Target, a DUF7674 domain-containing protein from Hyphomicrobiales: MISKNDMFDPMLAACPTFVPAWRAFLNHWEDSKEGLPYYLALQDLAHHLVEQLHAGETKHFEVVFDVVERWHCEGDQYVKEAATIGLLEGIQNVSLNRGIDPRRFEFWLKSESKRWWETLNRFWNGEDIPN

Starting nanobody: QVQLVESGGGLVQAGDSLRLSCAASGRTFDLLVMGWFRQAPGKERERVASIRMGSGIEDYADSVKGRFTISRDNAKRTLYLQMNTLKPEDTAVYYCAALSLSGSSYWGQGTQVTVSS

Computed backbone of the complex, before any changes:
């Protein structure tokens, strides 16, 4: 199982342009007694990926979203949550706040990540409310 | 299966405070996110506040930031919404909602909040 301590290594390999932001995150939180706030790093990653989509810099996205799929399939409970409501939801929110159509990311979503992406859409639209 | 039951709604005056509760029962250990939605008559349902069950990160609609606070008591399996400085615009049916690790969503039946001027 992939743990929170291991989840970023393959992502940094897939998305080397994120390495400077990741190092800044580590430096900022190096003295934290409560551990690293990985959800804040996922928000930074969501911003980074949305900026890359907007700039047309997407050649690495297939490998990036292969890593996200591994997080969903092979992650522990924390990593599965982080992949869904940390990164995928983060991408949706950042895209909407920037006026960018988040559906443009659907091209790269895999089986489990696409299922979760669609589940997030239904949940936040309130599509399952009784009566 | 998860069941959600809201309580604490009622009629209050503008400027008052109210605390909503959402009691969760059943298989609640796999919940990813819980939150509050509201729907006023003739309007679309909107997200009010949410909390990520693992990280504890909270999110709020702009219209309620600084006035509403989401919280939880894991021992009682209860989600709360503290609503301060209520306005007539906050009048709505408020729904508790949860999304599980299996991808299932659960919704309560709602509790009415009415704020008179």
């Amino acid at each position: 199982m992939i743990s929170k301590n291991d989840m970023f290594d393959p992502m940094l390999a897939a998305c080397p342009t994120f390495v400077p932001a990741w190092r800044a995150f580590l430096n900022h939180w190096e003295d934290s007694k409560e551990g690293l706030p990985y959800y804040l790093a996922l928000q930074d990653l969501a911003h980074h990926l949305v900026e890359q989509l907007h700039a047309g810099e997407t050649k690495h996205f297939e490998v990036v979203f292969d890593v996200v799929e591994r997080w969903h399939c092979e992650g522990d409970q924390y990593v599965k949550e982080a992949a869904t409501i940390g990164l995928l939801e983060g991408i949706q929110n950042v895209s909407l706040n920037r006026g960018i159509d988040p559906r443009r990311f659907e091209f790269w979503l895999k089986s489990e990540s696409k299922r979760w992406w669609e589940t997030l859409n239904r949940f936040w639209n309130g599509e399952d409310i009784p009566n | 299966q998860v069941q959600l039951v809201e309580s604490g709604g009622g009629l209050v005056q503008a400027g008052d405070s109210l605390r909503l509760s959402c009691a969760a029962s059943g298989r609640t250990f796999d919940l990813l996110v819980m939150g509050w939605f509201r729907q006023a008559p003739g309007k679309e349902r909107e997200r009010v506040a949410s909390i990520r069950m693992g990280s504890g990160i909270e999110d709020y609609a702009d219209s309620v930031k600084g006035r509403f606070t989401i919280s939880r008591d894991n021992a009682k399996r209860t989600l709360y919404l503290q609503m301060n400085t209520l306005k007539p615009e906050d009048t709505a049916v408020y729904y508790c909602a949860a999304l599980s690790l299996s991808g299932s969503s659960y919704w309560g039946q709602g509790t009415q909040v009415t704020v008179s001027s």

The site is mostly helical. On the target, Tyr39, Gln77, Glu81, Ile85 and Glu89 meet the nanobody's CDR loops, Phe123 and Trp124 meet both loops and framework, and a loop from Gly126 to Pro130 lies against the framework. Numbering is sequential along each chain, with no antibody scheme.

All structures and binding outcomes here come from computation, not from experiment. Each mutant is compared with the template, the best design so far. Swapped residues belong to the nanobody, and those they contact belong to the target.

## Mutant 1

Gly54→Asn replaces a CDR2 residue whose backbone hydrogen-bonds to target Glu81, and Leu99→Met a CDR3 residue resting on Thr119 and Phe123. The pair is predicted to weaken binding. No reliable pose emerges, so neither swap can be singled out.

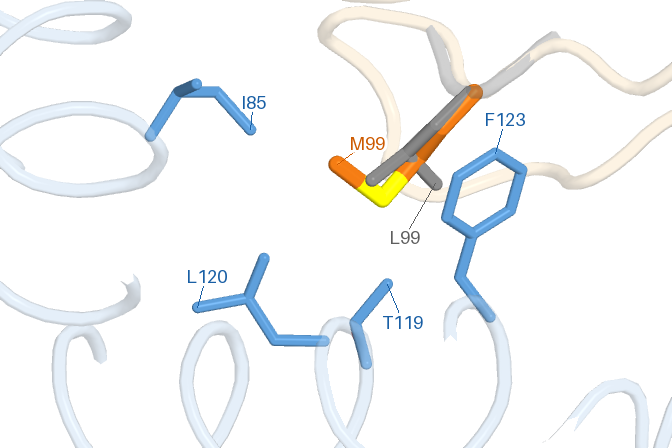
Leu99→Met near target Thr119 and Phe123, with the old side chain gray, the new one orange and target residues blue. These views use one predicted model apiece and draw its polar contacts as dashes; the discussion ignores those that don't recur across predictions.

## Mutant 2

Leu32→Ile alters a CDR1 contact with target Glu81 and Trp116, while Gly54→Leu adds a side chain beside Glu81. Both together are predicted to be tolerated. Ile32 loses Trp116, and Leu54 trades the backbone hydrogen bond for packing on Tyr78 and Glu81. Gains and losses may cancel.

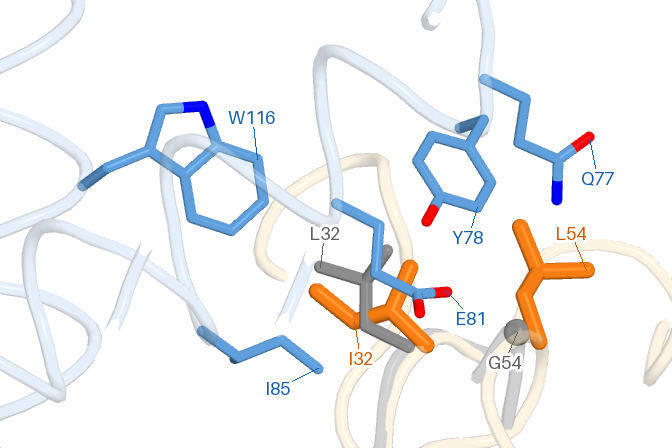
Leu32→Ile and Gly54→Leu with target Tyr78, Glu81 and Trp116.

## Mutant 3

Asp30→Ser changes a CDR1 residue that grazes target Gln77, and Ile57→Met a CDR2 residue lying against Tyr39. Predicted binding hardly moves. Ser30 has no lasting contact and Met57 still meets Tyr39, so little seems to be at stake.

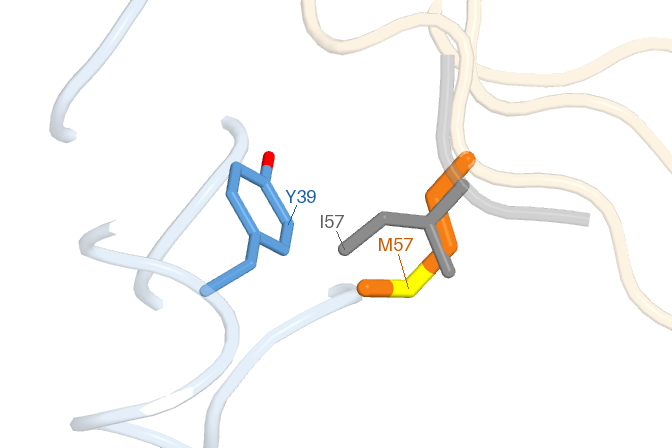
Ile57→Met beside target Tyr39.

## Mutant 4

Leu32→Asn puts an amide where leucine meets target Glu81 and Trp116. Ser102→Ala, in CDR3, trims a residue that only brushes Arg115 and Trp116. This mutant is expected to hurt, and its placement is uncertain. A polar group may suit the Trp116 surface poorly, though that swap is not tested alone.

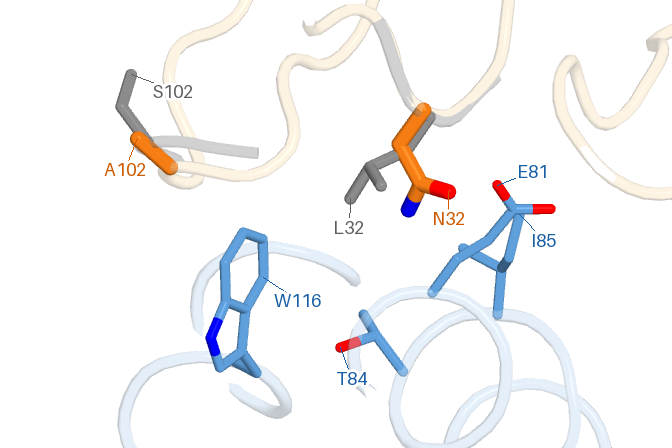
Leu32→Asn and Ser102→Ala laid onto the earlier pose, near target Glu81, Ile85 and Trp116.

## Mutant 5

Leu32→Ile, at the contact with target Glu81 and Trp116, now accompanies Val33→Ala, which shrinks a CDR1 residue touching Ile85, Phe123 and Trp124. The combination is predicted to be highly advantageous and becomes the template.

Ile32 reaches Ile85 as well as Glu81 and Trp116, while Ala33 keeps only Trp124. The nanobody's Ser105 settles against target Asp128, and its Phe37 and Trp107 leave Phe123. Ile32 brought no gain in mutant 2, so the smaller residue 33 may let the loop seat differently, but neither swap is isolated.

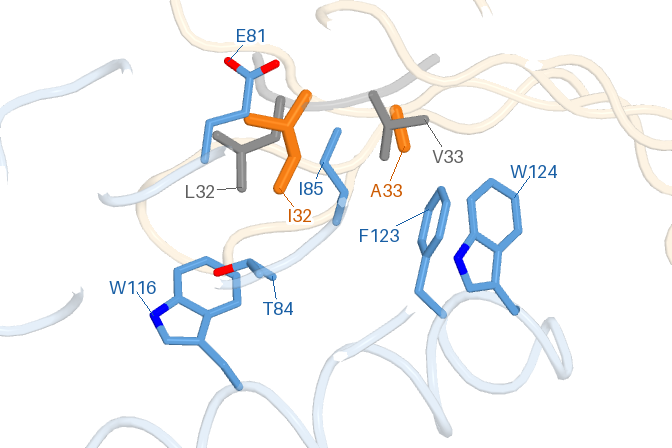
Leu32→Ile and Val33→Ala among target Glu81, Ile85, Trp116, Phe123 and Trp124.

## Mutant 6

Phe29→Pro affects a CDR1 residue at the fringe of target Gln77, and Leu99→Gly removes a side chain from Phe123. The predicted damage is severe, leaving no trustworthy pose. Lost hydrophobic cover is a plausible cause, as is an altered backbone in either loop.

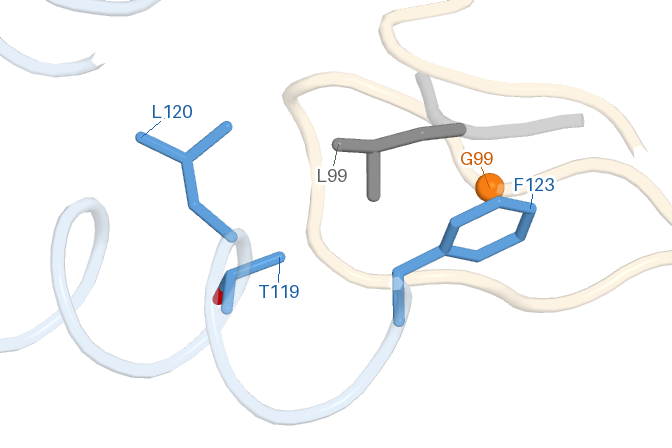
Leu99→Gly near target Thr119, Leu120 and Phe123.

## Mutant 7

Arg52→Asp reverses a CDR2 charge that pairs with target Glu89, on a side chain also touching Ile85 and Trp124. Gly54→Leu again alters the hydrogen-bonding position at Glu81. The mutant is predicted to be tolerated, and the template stays. Asp52 retains only Ile85, while Leu54 spreads over Tyr39, Tyr78 and Glu81. Either the salt bridge matters little or the added packing offsets its loss.

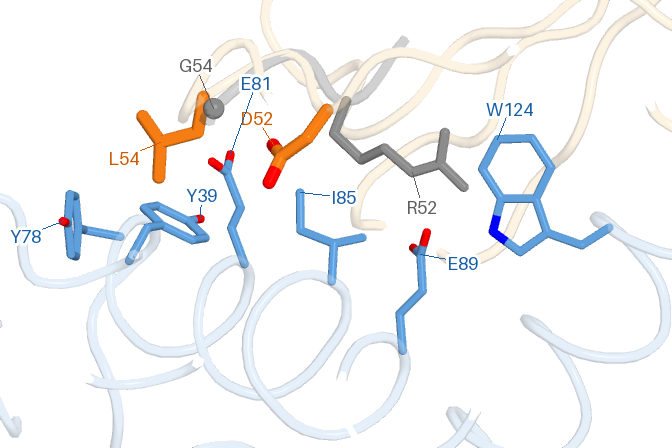
Arg52→Asp and Gly54→Leu with target Tyr39, Tyr78, Glu81, Ile85 and Glu89.

## Mutant 8

Ala33→Ser adds a hydroxyl against target Trp124, and Ser100→Asn enlarges a CDR3 residue that skims Trp116. Binding is predicted to weaken sharply, and the pose is unresolved. Burying a hydroxyl against the aromatic ring could be costly, but Asn100 may contribute too.

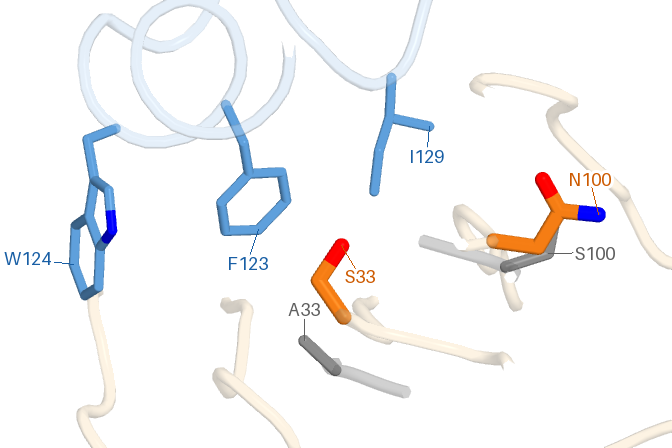
Ala33→Ser and Ser100→Asn, with target Phe123, Trp124 and Ile129.

## Mutant 9

Asp30→Gly removes a side chain that scarcely meets target Gln77. Leu101→Val shortens a CDR3 residue lying across Gln77, Lys80 and Glu81. These swaps are expected to hurt badly, and no dependable pose forms. Valine may fall short of the helix, or glycine may loosen CDR1.

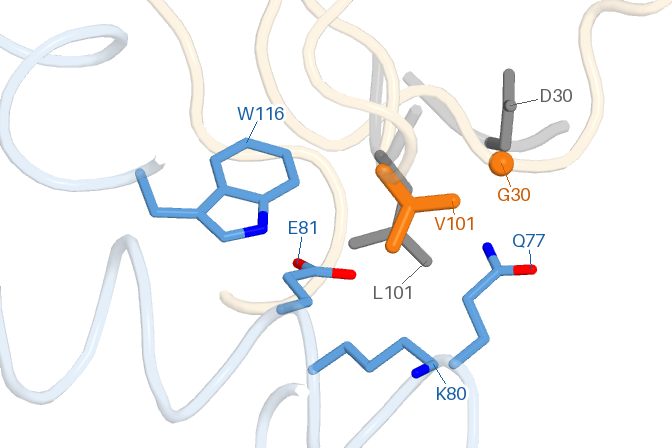
Asp30→Gly and Leu101→Val near target Gln77, Lys80 and Glu81.

## Mutant 10

Phe29→Asp introduces a charge at the edge of target Gln77, and Ser55→Tyr enlarges a CDR2 contact with Tyr39. The pair is expected to help and is carried forward as the template. Asp29 hydrogen-bonds to Gln77 through its backbone, and Tyr55 reaches both Tyr39 and Ile85. The ring plausibly covers hydrophobic surface beyond serine's reach, though either swap may supply the gain.

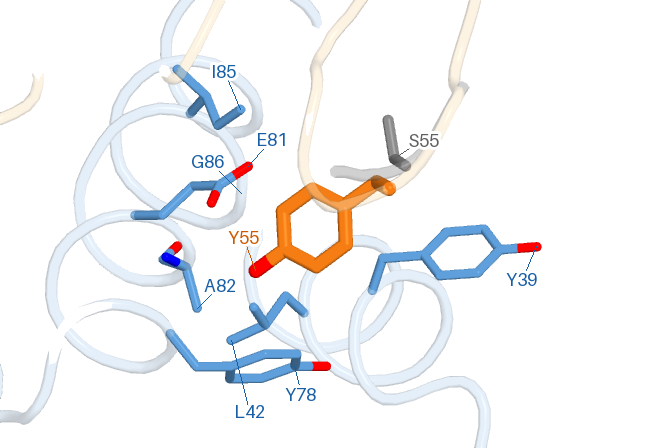
Ser55→Tyr with target Tyr39, Tyr78, Glu81 and Ile85.

## Mutant 11

Ile57→Gly and Glu58→Thr change neighboring CDR2 residues, neither in steady contact with the target in this template. They are predicted to strengthen binding greatly, making this the new template. Neither new residue gains a lasting contact, although the nanobody's Ala97 now meets target Ile129. The contacts do not explain so large an effect. Loop flexibility or the lost negative charge might.

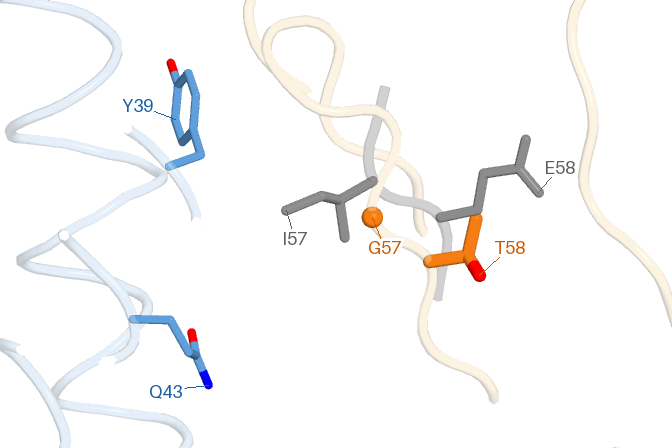
Ile57→Gly and Glu58→Thr, with target Tyr39 and Gln43.

## Mutant 12

Tyr55→Phe removes the hydroxyl from the ring on target Tyr39 and Ile85, and Leu101→Ile reshapes the contact with Gln77, Lys80 and Glu81. The result is predicted to be very damaging.

Phe55 leaves Ile85 and lodges among target residues including Tyr38, Tyr39, Leu42 and Tyr78, while Ile101 holds only Lys80. Some polar contacts appear, but the nanobody's Ile32, Arg52 and Ala97 lose Ile85, Trp124 and Ile129, respectively. The more hydrophobic ring may draw the nanobody into a poorer position.

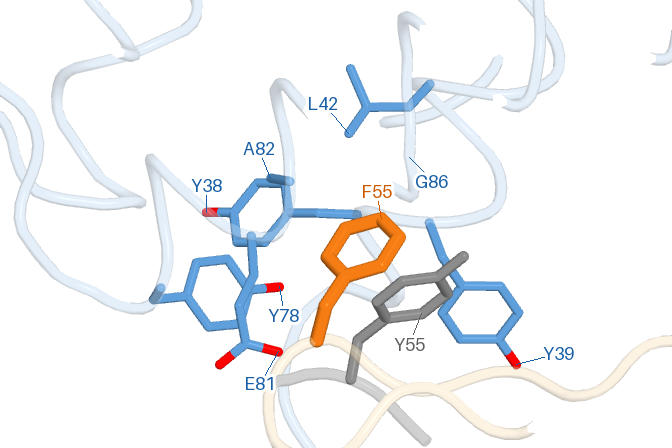
Tyr55→Phe, with the old binder laid onto the new pose, among target Tyr38, Tyr39, Leu42 and Tyr78.

## Mutant 13

Gly54→Met fills the position bonded to target Glu81. Ser105→Lys lengthens a CDR3 residue that touches Phe123 and hydrogen-bonds to Asp128. A steep fall in binding is predicted. Met54 lies on Tyr78 and Glu81 without the hydrogen bond, and Lys105 forms a salt bridge with Asp128 but approaches target Arg122. Since Leu54 was tolerated earlier, repulsion or crowding at 105 is the likelier cause.

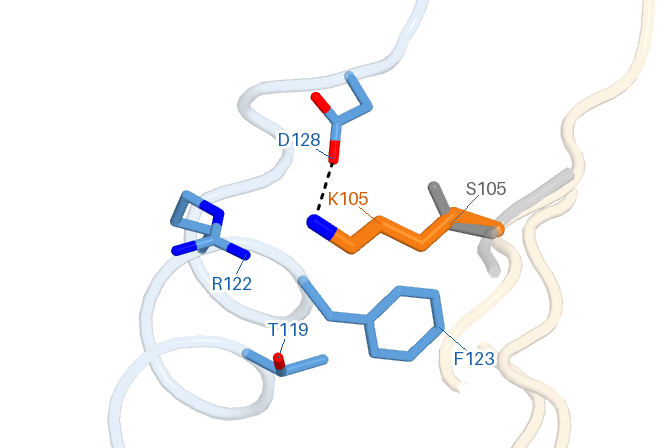
Ser105→Lys with target Arg122, Phe123 and Asp128.

## Mutant 14

Ser50→Arg enlarges a CDR2 residue against target Trp124, and Leu101→Ile returns to the contact with Gln77, Lys80 and Glu81. The prediction is neutral, so the template stands. Arg50 keeps Trp124, pairs with Glu89 and hydrogen-bonds to Asn93. Ile101 loses Gln77, and the nanobody's Arg52 and Ala97 lose Trp124 and Ile129. The new polar bonds may merely make up for lost packing.

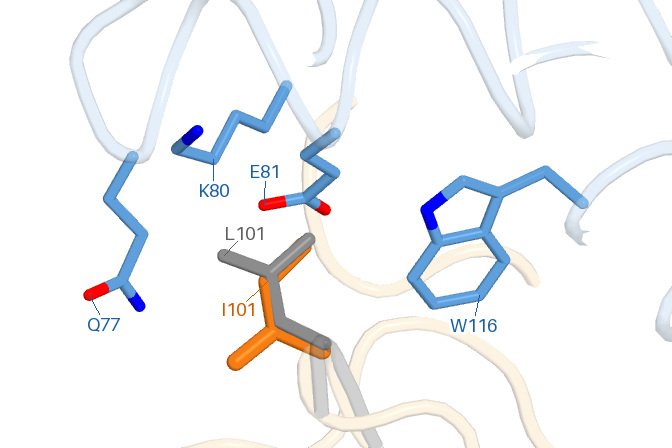
Leu101→Ile beside target Gln77, Lys80 and Glu81.

## Mutant 15

Asp29→Ser removes a charge that now only grazes target Gln77, and Ser50→Thr adds a methyl group at Trp124. This pair is predicted to weaken binding. Both residues keep the same partners, so the contacts offer no explanation.

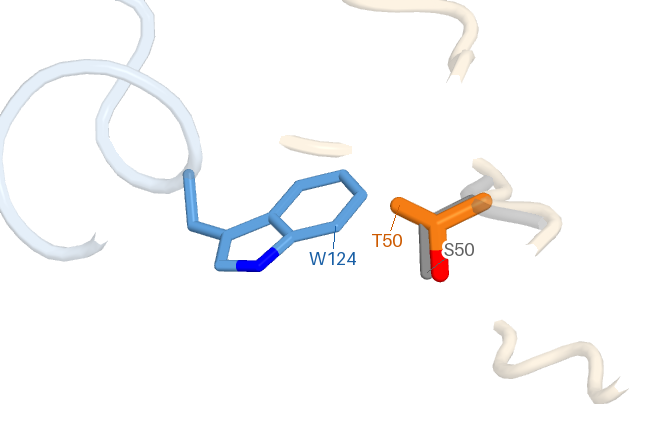
Ser50→Thr against target Trp124.

## Mutant 16

Asp29→Ile and Ala98→Ile put branched hydrophobic side chains at marginal contacts with target Gln77 and Phe123, respectively. They are expected to hurt considerably. Ile29 has no stable partner, and Ile98 still only skims Phe123. The nanobody's Ala97 and Ser105 lose packing on Ile129 and Asp128, suggesting that bulk at 98 disturbs CDR3, although losing Asp29 may also matter.

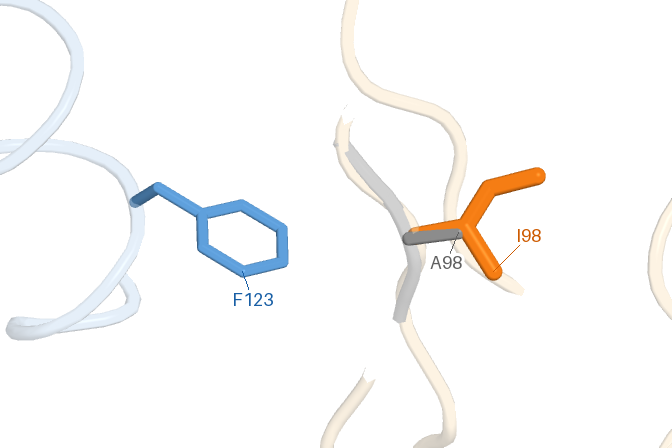
Ala98→Ile beside target Phe123.

## Mutant 17

Gly54→Ser alters the residue bonded to target Glu81, and Ser105→Phe replaces the one on Phe123 and Asp128. The mutant is predicted to be strongly damaging. Ser54 hydrogen-bonds to Tyr39 and Glu81, while Phe105 spreads onto Thr119 and Arg122 but cannot keep the hydrogen bond to Asp128. The nanobody's Ile32 also loses Trp116, and its Ala97 loses Ile129. As with lysine, a large residue at 105 may displace the nanobody.

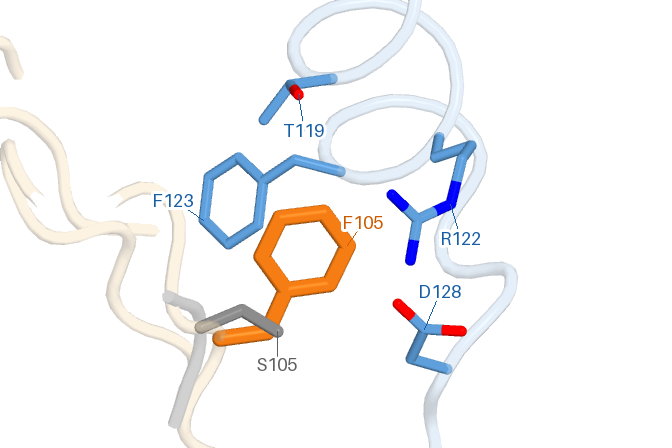
Ser105→Phe with target Thr119, Arg122, Phe123 and Asp128.

## The resulting design

Mutant 11 is the best overall, carrying Phe29→Asp, Leu32→Ile, Val33→Ala, Ser55→Tyr, Ile57→Gly and Glu58→Thr. It is predicted to bind far better than the starting nanobody, with a confidently modelled interface.

Final nanobody: QVQLVESGGGLVQAGDSLRLSCAASGRTDDLIAMGWFRQAPGKERERVASIRMGYGGTDYADSVKGRFTISRDNAKRTLYLQMNTLKPEDTAVYYCAALSLSGSSYWGQGTQVTVSS

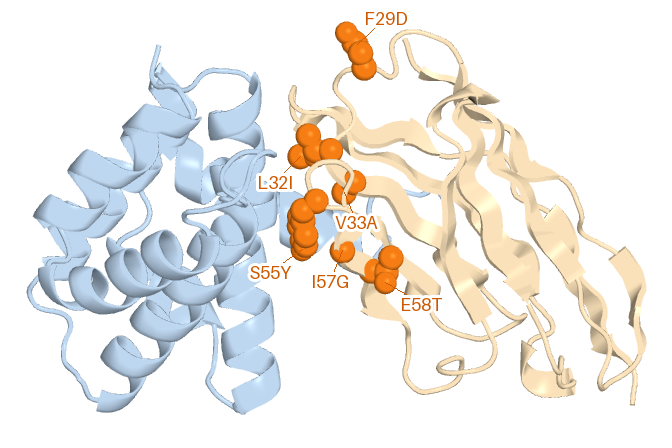
The final complex, with the target pale blue, the nanobody pale orange and side chains that differ from the start as orange spheres.

## What the target wants

The predictions favor hydrophobic cover of the target's helices, though paired swaps leave individual preferences tentative. On the nanobody, that means Ile32 against target Ile85 and Trp116, a small nonpolar Ala33 against Trp124, and Tyr55 across Tyr39 and Ile85. Leu99 on Phe123 and Leu101 along Gln77, Lys80 and Glu81 are best kept.

At the target's Asp128 and Ile129, the favored arrangement is a small hydrogen-bonding Ser105, supported by Ala97 and framework Phe37, Arg45, Tyr95 and Trp107. Away from the contacts, Asp29 and the Gly57 and Thr58 pair are favored for unclear reasons. Nanobody position 54 can accept leucine, and a salt bridge to target Glu89 appears negotiable.

The predictions argue against polar residues at nanobody positions 32 and 33, shorter side chains at 99 and 101, phenylalanine at 55, and bulk at 98 or 105. Extra local contacts bring no predicted gain when packing elsewhere on the site is lost.